# Designing a minibinder against a TonB C-terminal domain-containing protein

The target is a TonB C-terminal domain-containing protein from the bacterium Saccharophagus degradans; the sequence below may be one domain of it. TonB proteins are best known for passing energy from the inner membrane to transporters in the outer membrane.

Target sequence: MIRNYLAAFTGLYLTIFSAPSLAADRTDKTLTFEPTPFKNSELYCENDNDIFPAKNEFELINYSIMSSEEGERFGFITLRNTSSGQRIFTQDQLLAILGDCSRKPPQPIEKKFAGNETISLQVNFGLSRFPILKLITER

The binder is a minibinder of 65 residues.

Starting binder sequence: SLAPLPPYGLNENGEIIPVEPLAVAARNVSEEVAKAFIEYLKSQGYEPFKDSDDPNIVYLEKPLQ

A model of the two together, with the target as the first chain:
Amino acid sequence: MIRNYLAAFTGLYLTIFSAPSLAADRTDKTLTFEPTPFKNSELYCENDNDIFPAKNEFELINYSIMSSEEGERFGFITLRNTSSGQRIFTQDQLLAILGDCSRKPPQPIEKKFAGNETISLQVNFGLSRFPILKLITER
Amino acid sequence: SLAPLPPYGLNENGEIIPVEPLAVAARNVSEEVAKAFIEYLKSQGYEPFKDSDDPNIVYLEKPLQ
Repeated sequence: MIRNYLAAFTGLYLTIFSAPSLAADRTDKTLTFEPTPFKNSELYCENDNDIFPAKNEFELINYSIMSSEEGERFGFITLRNTSSGQRIFTQDQLLAILGDCSRKPPQPIEKKFAGNETISLQVNFGLSRFPILKLITER
Repeated sequence: SLAPLPPYGLNENGEIIPVEPLAVAARNVSEEVAKAFIEYLKSQGYEPFKDSDDPNIVYLEKPLQ
């Protein structure tokens, strides 16, 4: 159920005439799911720098790409620890392939997975003028 | 782009508290994925706080401290 804004809006409306200079609104936090890559075609990107995810036992089950209006790039990923023992997922075990074919790990993350556990989480790739084309967890 | 969201919300007692607002535009994904992401955000401390005229937009807020 939606909260009643009347008390809060009354305070905001009383300052409406100076809102442009006094507004501290957080408007940069709009996340938009991106459409699928162009035509679902296999986009070929050579790995001229031999950049690969670190060896790991995680399986990338699925993912969605999200962006902010400023060009922050995020993944909402579902990972499974395929081992029977506890494993820690870290940023070097995932790469984004960007629209210029560069490869980039997410910002630092440390997520514990129990044996065989599946977890969905958001990962942040930082600002980029190019969209994310693909996420990879293996060579 | 969406209208600015206020950086203040109400707690259960009707008191004004600071919040981190967030809007999610869930176009281009299945309803299942959008719901899963909203549940993930709830696990991170976000709560829906108002209805949207656009069924593909969800407004959430997270209490600061």

Everything here, structures and outcomes alike, comes from computation; nothing has been measured at the bench.

## The site

The site centers on a target strand, K29 to F33, with charged residues R26 and D28 just before it. Beside it lie target F33, M66 and F76, which are hydrophobic, and Q122, which is polar.

The starting binder meets this site with two elements. Its second strand runs alongside the target strand: binder A23 and A25 form backbone H-bonds with target K29, L31 and F33, while binder L22 packs on K29 and L31. Its first helix lies over the hydrophobic patch, with binder V33, A36, F37 and Y40 facing target F33, F76 and their neighbors. Between the two, the side chain of binder N28 H-bonds to the backbone of target F33.

Each round changes the working design, which is replaced only when a variant ranks better. Pause after each description of the old residues and guess what follows.

## L5->I

Binder L5 sits in the N-terminal loop and makes only slight contact with target R26. The change swaps one branched hydrophobic side chain for another of the same size.

Predicted affinity increases, and I5 enters the working design. I5 itself now grazes target A24, still a minor contact. The binder's placement shifts, and binder V24 gains packing on target F33, which may matter more than the changed residue's own contact.

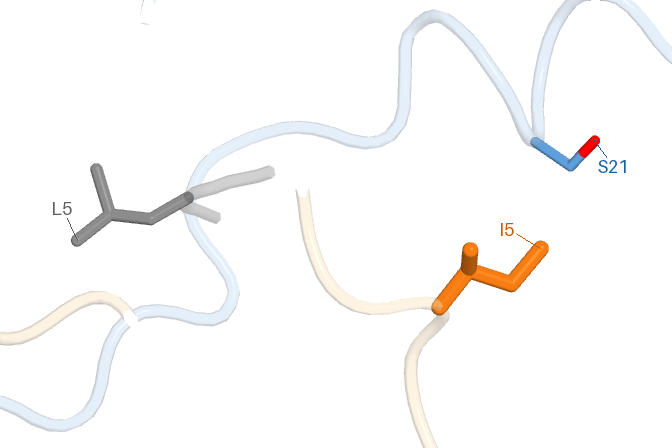
Close-up of L5->I, with the old binder laid onto the new pose: old side chain gray, new one orange, target S21 blue. Throughout, dashed lines are the polar contacts of just the one model drawn; the text goes by what most predictions agree on, which may be fewer bonds.

## I5->N, L10->W, P21->Y and V29->M

Four binder positions change together. I5 grazes target A24, L10 has no lasting target contact, P21 packs on target D28, and V29 packs on target F33.

The variant ranks far worse in the predictions, so the working design stays. The model finds no reliable placement for it, leaving no new contacts to read. Putting polar N at a hydrophobic position is one possible cost, but the four changes cannot be separated.

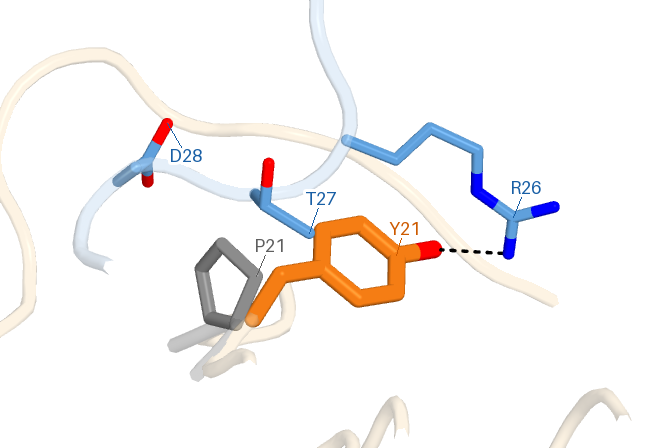
Close-up of P21->Y, with target R26, T27 and D28.

## A25->M, F37->M, K50->L and E61->P

Binder A25 pairs through its backbone with target L31 and F33 and packs on T32. F37, on the helix, packs on target F33, M66, F76 and Q122. K50 lies near target R26, a like charge, and E61 has no lasting contact in the working design.

Predicted affinity drops sharply, and the working design is kept. No dependable pose emerges. Losing the aromatic ring of F37 could hurt, though any of the other changes might be responsible.

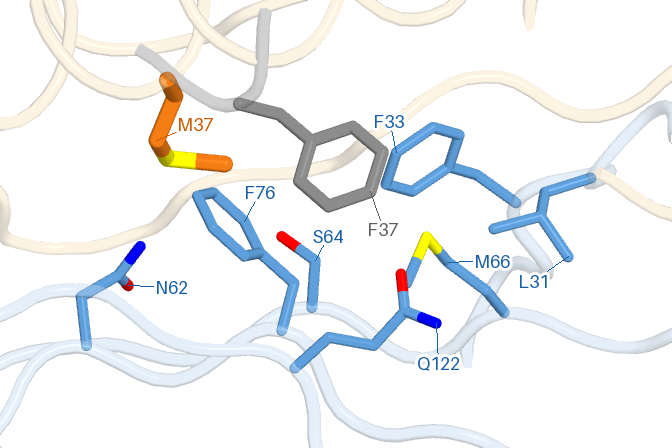
Close-up of F37->M, with target L31, F33, N62, S64, M66, F76 and Q122.

## L22->M

Here a single change tests the binder strand. L22 packs on target K29 and L31, and M is also hydrophobic but longer and more flexible.

The result is a large predicted loss, and L22 stays in the working design. Yet M22 still packs on both target residues, and as the pose shifts, binder E20 even gains a salt bridge with target K29. The contacts do not explain the drop; M's greater flexibility is only a possible factor.

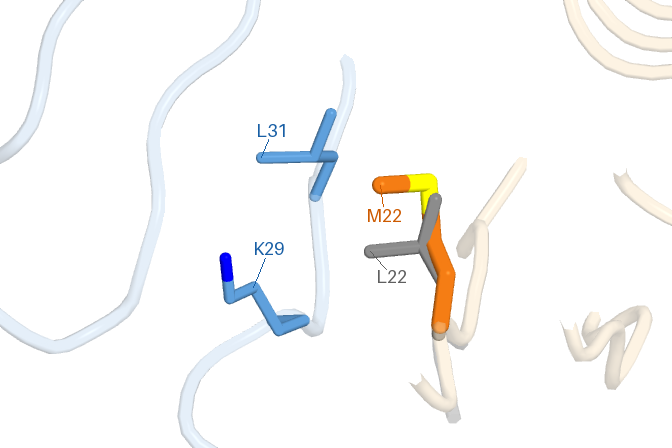
Close-up of L22->M, with the old binder laid onto the new pose and target K29 and L31 shown.

## Y40->K

Binder Y40 sits on the helix, packing on target F76, L121 and Q122, with its side chain also H-bonded to the backbone of Q122. K replaces the aromatic ring with a flexible, positively charged chain.

This variant ranks far worse by prediction, and Y40 remains. The model cannot place the complex with confidence. A likely reason is that a charge is poorly suited to a spot beside target F76 and L121.

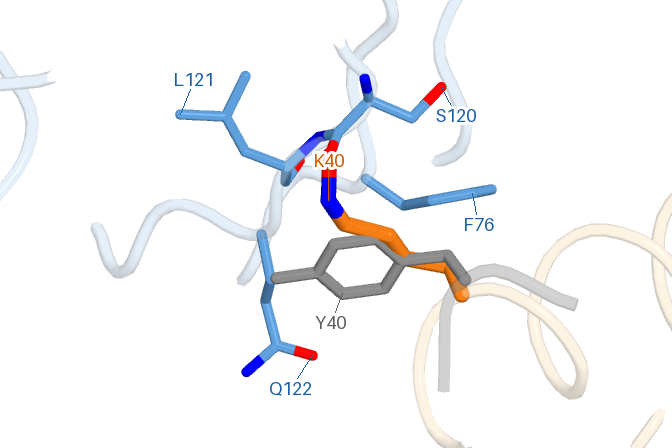
Close-up of Y40->K, with target F76, S120, L121 and Q122.

## A23->K, A25->Q, A36->V and E61->P

Two changes fall on the binder strand: A23 pairs by backbone with target K29 and L31 and packs on T30, while A25 pairs with L31 and F33 and packs on T32. On the helix, A36 packs on target F76. E61 has no lasting contact.

Predicted affinity is much lower, so nothing carries forward. There is again no trustworthy pose. K23 would bring positive charge near target K29, a plausible problem, but the round does not isolate it.

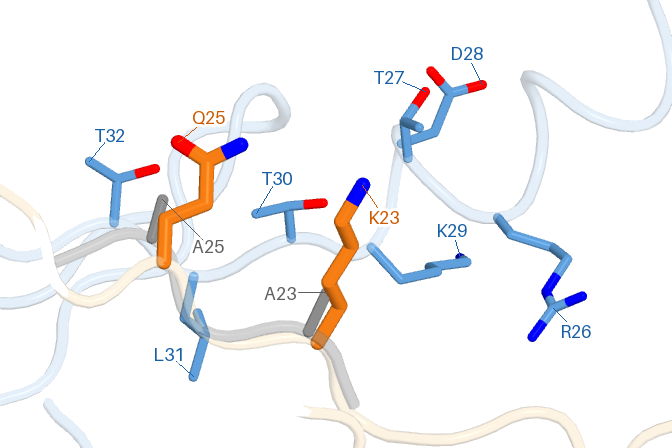
Close-up of A23->K and A25->Q, with target R26, T27, D28, K29, T30, L31 and T32.

## L10->Q

Binder L10, on the first strand, has no lasting contact with the target. Q makes this position polar.

Predicted affinity is essentially unchanged, and the working design keeps L10. Q10 also lacks a steady target contact, which fits the flat result.

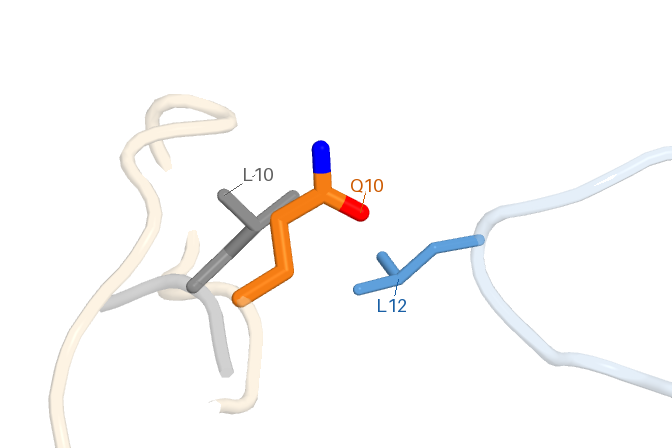
Close-up of L10->Q, with the old binder laid onto the new pose and target L12 shown.

## V24->W

Binder V24 lies on the strand and packs on target F33. W is also hydrophobic, but far larger.

The variant falls far behind in predicted ranking, and V24 stays. No settled pose supports the larger side chain. Its bulk probably does not fit where V does.

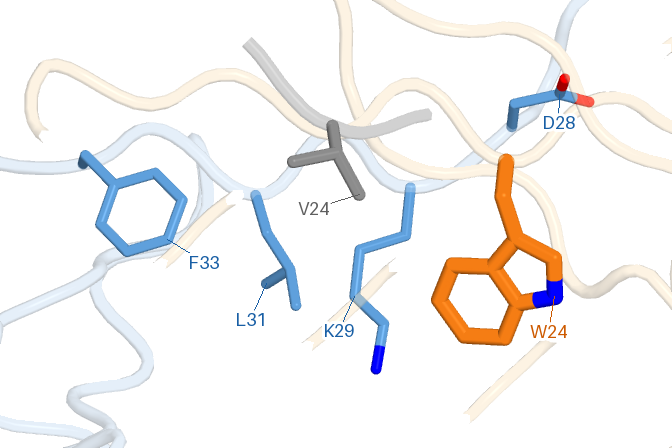
Close-up of V24->W, with the variant laid onto the earlier design's pose and target D28, K29, L31 and F33 shown.

## L22->R, V33->Y, Y40->A and E61->F

This round spans the binder. L22 packs on target K29 and L31; V33 packs on target F33; Y40 packs on F76, L121 and Q122 and H-bonds to the backbone of Q122. E61 makes no steady contact.

A large predicted decrease follows, leaving the working design as it was. The pose is unreliable. R22 would set a positive charge near target K29, while A40 gives up an aromatic ring; either could contribute, and neither is tested alone here.

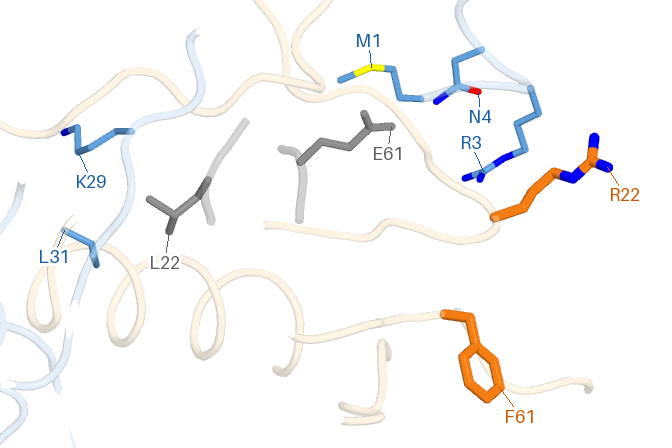
Close-up of L22->R and E61->F, with the variant laid onto the earlier design's pose and target M1, R3, N4, K29 and L31 shown.

## P4->F, A23->Y, V24->Y and Y40->S

Binder P4 has no lasting target contact. A23 pairs by backbone with target K29 and L31 and packs on T30, V24 packs on F33, and Y40 covers F76, L121 and Q122 with an H-bond to the Q122 backbone.

The combination ranks far worse in the model and is dropped. It yields no believable placement. Extra bulk on the strand and the loss of the ring at position 40 are both reasonable suspects.

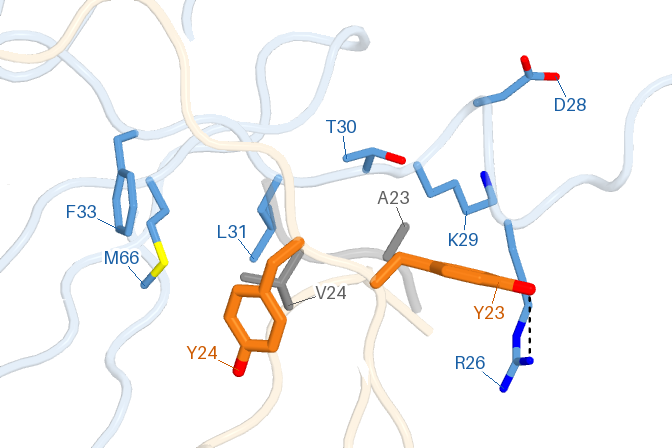
Close-up of V24->Y and A23->Y, with target R26, D28, K29, T30, L31, F33 and M66.

## F37->Y

Binder F37 packs on target F33, M66, F76 and Q122. Y keeps the aromatic ring and adds a hydroxyl.

Predicted affinity increases, and Y37 joins I5 in the working design. Y37 keeps all of the packing and adds an H-bond to target Q122. A ring for the hydrophobic neighbors plus a polar group for Q122 is a likely reason for the gain.

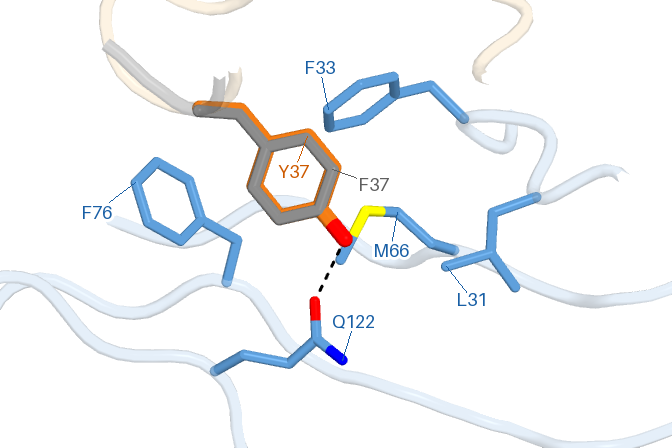
Close-up of F37->Y, with the old binder laid onto the new pose and target L31, F33, M66, F76 and Q122 shown.

## P7->E

Binder P7, in the N-terminal loop, only brushes target R26. E offers a negative charge to that positive residue.

The predicted ranking hardly moves, so P7 stays. E7 does pack on target R26 and form a salt bridge with it, but the pose shifts and binder P21 loses its packing on D28. The gain and the loss may offset each other.

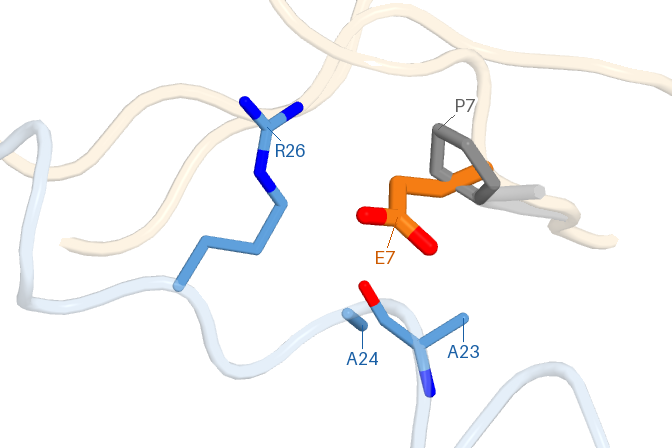
Close-up of P7->E, with the old binder laid onto the new pose and target A23, A24 and R26 shown.

## P21->L

Binder P21 begins the paired strand and packs on target D28. L is hydrophobic too, and unlike P it has a backbone NH.

The variant ranks worse by prediction, and P21 is retained. L21 keeps the packing on target D28 and gains a backbone H-bond with K29, while the pose shifts. These contacts do not account for the decline.

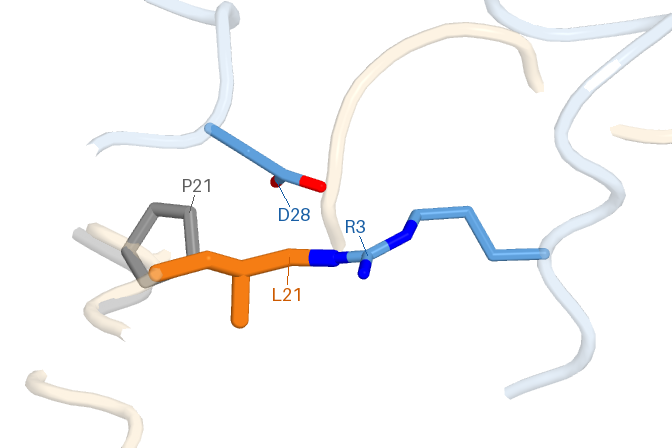
Close-up of P21->L, with the old binder laid onto the new pose and target R3 and D28 shown.

## Y40->M

Binder Y40 packs on target F76, L121 and Q122. M is hydrophobic and flexible, but not aromatic.

Predicted affinity decreases, and Y40 stays. M40 touches the same three target residues, and binder V33 gains packing on F76. Since contact is preserved, the missing aromatic ring is a plausible cause.

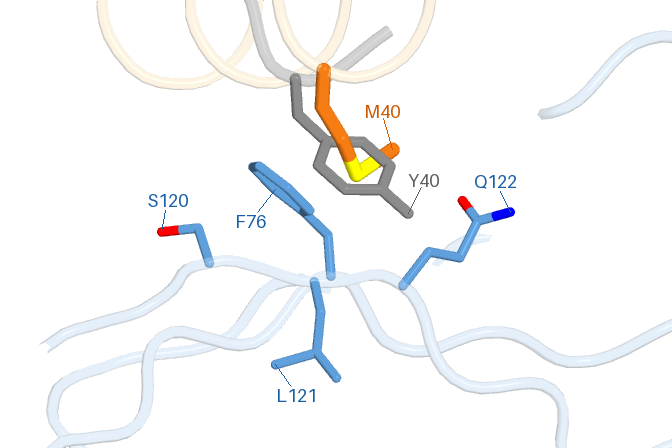
Close-up of Y40->M, with target F76, S120, L121 and Q122.

## P7->E, P21->L, A25->H and F49->Y

Two familiar changes return with two new ones. Binder P7 brushes target R26, and P21 packs on D28. A25 pairs by backbone with L31 and F33 and packs on T32; F49, in a loop, packs on R26.

Together they rank better in the predictions, and all four enter the working design. E7 now packs on target T27, and L21 packs on D28 and pairs with K29. H25 keeps its backbone H-bonds and packs on T30 and T32, while Y49 H-bonds to D28. The pose shifts, and binder A23 loses its packing on T30. The new polar contacts may help, but no single change earns the credit: E7 and L21 brought no gain when tried alone.

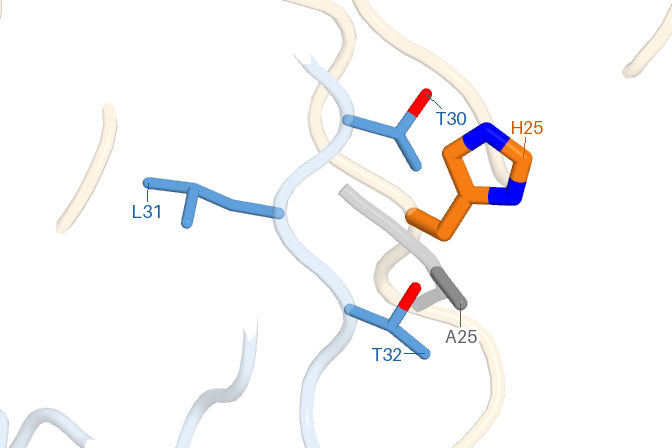
Close-up of A25->H, with target T30, L31 and T32.

## S1->G

Binder S1 is the first residue and has no lasting target contact. G removes its side chain.

Predicted affinity stays about level, and S1 is kept. G1 makes no steady contact either, although the pose shifts. A residue away from the interface would be expected to matter little.

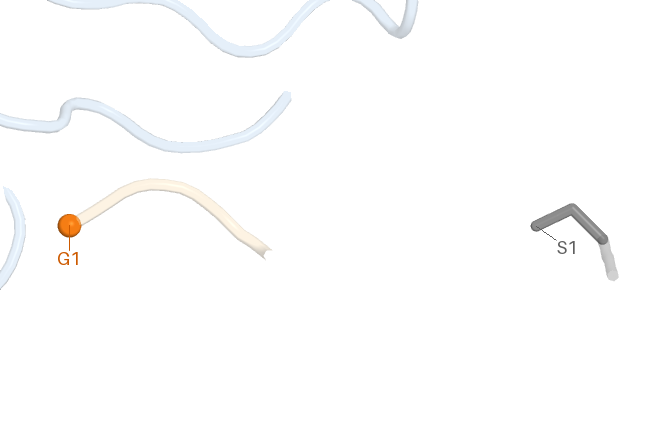
Close-up of S1->G, with the old binder laid onto the new pose and no target residue close enough to be drawn.

## E7->K, L21->R, Y37->F and Y40->H

Binder E7 packs on target T27; L21 packs on D28 and pairs by backbone with K29. Y37 packs on F33, M66, F76 and Q122 and H-bonds to Q122, while Y40 packs on F76, L121 and Q122.

The set ranks worse in the model, so the working design stands. K7 and R21 keep their predecessors' contacts. F37 adds packing on target L31 but loses the H-bond to Q122, and H40 no longer packs on L121. Those two losses may contribute, though the changes are not separated.

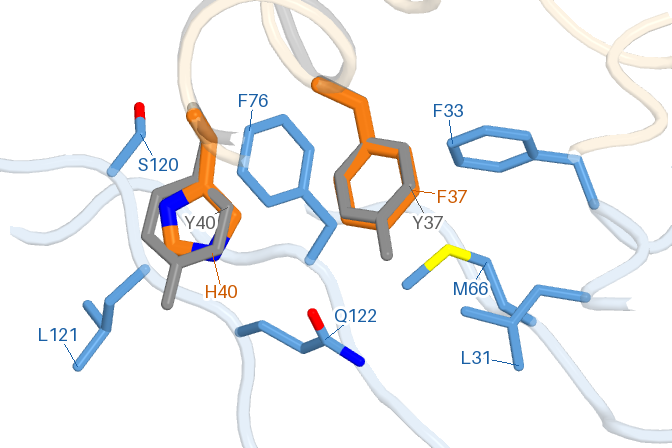
Close-up of Y37->F and Y40->H, with the old binder laid onto the new pose and target L31, F33, M66, F76, S120, L121 and Q122 shown.

## L21->F, A23->S, Y37->L and Y40->S

Binder L21 packs on target D28 and pairs with K29, and A23 pairs with K29 and L31. Y37 and Y40 cover the patch around target F33, F76 and Q122.

Predicted affinity falls steeply, and the working design is unchanged. The model offers no firm pose. Removing both helix tyrosines takes two aromatic rings from the patch, a likely but unproven cause.

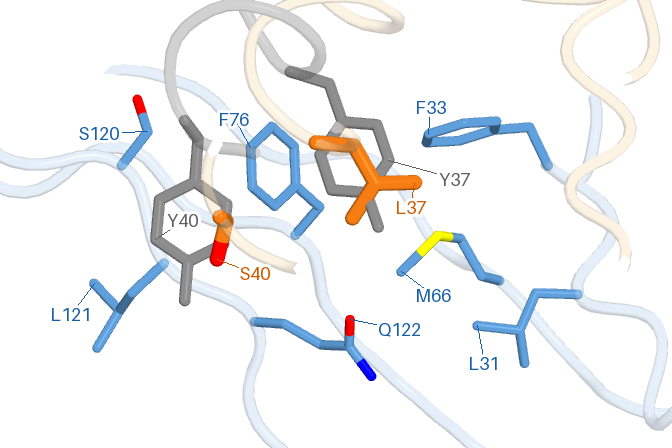
Close-up of Y37->L and Y40->S, with target L31, F33, M66, F76, S120, L121 and Q122.

## L21->E, A23->E, V29->I and Y37->M

Binder L21 and A23 sit on the paired strand, with contacts to target D28, K29 and L31. V29 packs on target F33, and Y37 packs on F33, M66, F76 and Q122 with an H-bond to Q122.

This variant also ranks far worse by prediction and is not carried forward. Its placement is uncertain. E21 would put a negative charge near target D28, and M37 lacks Y37's ring and hydroxyl; both are possible costs within a mixed set.

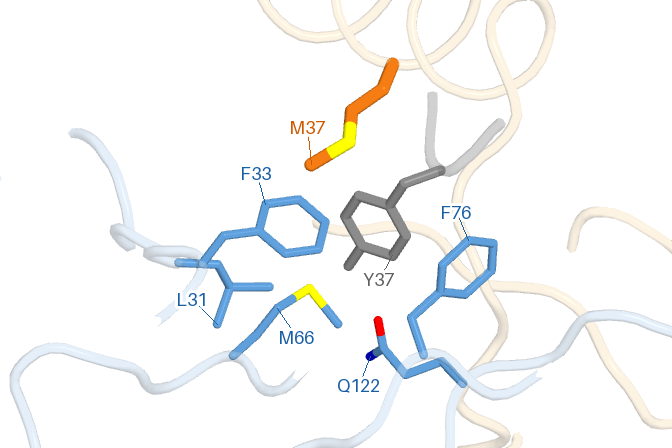
Close-up of Y37->M, with the variant laid onto the earlier design's pose and target L31, F33, M66, F76 and Q122 shown.

## The finished design

The overall best is the working design that carries I5, E7, L21, H25, Y37 and Y49. It ranks far better than the starting binder in predicted affinity, and its modelled interface is confident.

Final binder sequence: SLAPIPEYGLNENGEIIPVELLAVHARNVSEEVAKAYIEYLKSQGYEPYKDSDDPNIVYLEKPLQ

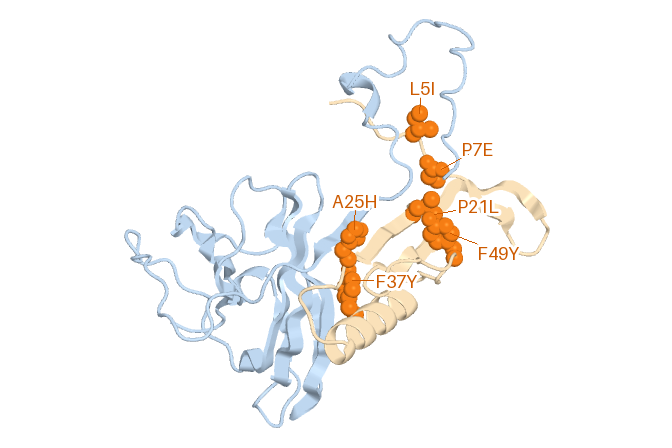
The whole final complex, with the target pale blue, the binder pale orange, and the side chains that differ from the start as orange spheres.

## What this target wants from a binder

The predictions favor a binder strand paired with target K29 to F33, and a helix laid over target F33, M66, F76 and Q122.

On the strand, they favor L at position 22, where even M alone costs a great deal, and V at 24, where W alone does the same. Position 23 works as A; K, Y, S and E all appear in failed sets, but never alone. H at 25 belongs to a successful set, so a larger polar side chain can be accepted there, whereas M and Q appear only in failed ones. L at 21 depends on its surroundings: it ranks worse alone, yet is part of the set that improves the design.

On the helix, Y at 37 is the clearest gain, pairing an aromatic ring with an H-bond to target Q122. Y is also favored at 40: K alone is strongly unfavorable, M alone is worse, and A, S and H appear only in losing sets. The connecting loop keeps N28 and V29 near target F33 throughout.

At the edge, target R26 and D28 invite charged or polar partners, such as E7 and Y49, but a new salt bridge does not guarantee a better prediction. Positions without steady contact, such as 1 and 10, tolerate the single changes tried. What the predictions advise against is a charge at position 40, a bulky W at 24, and the assumption that preserved contacts mean preserved affinity.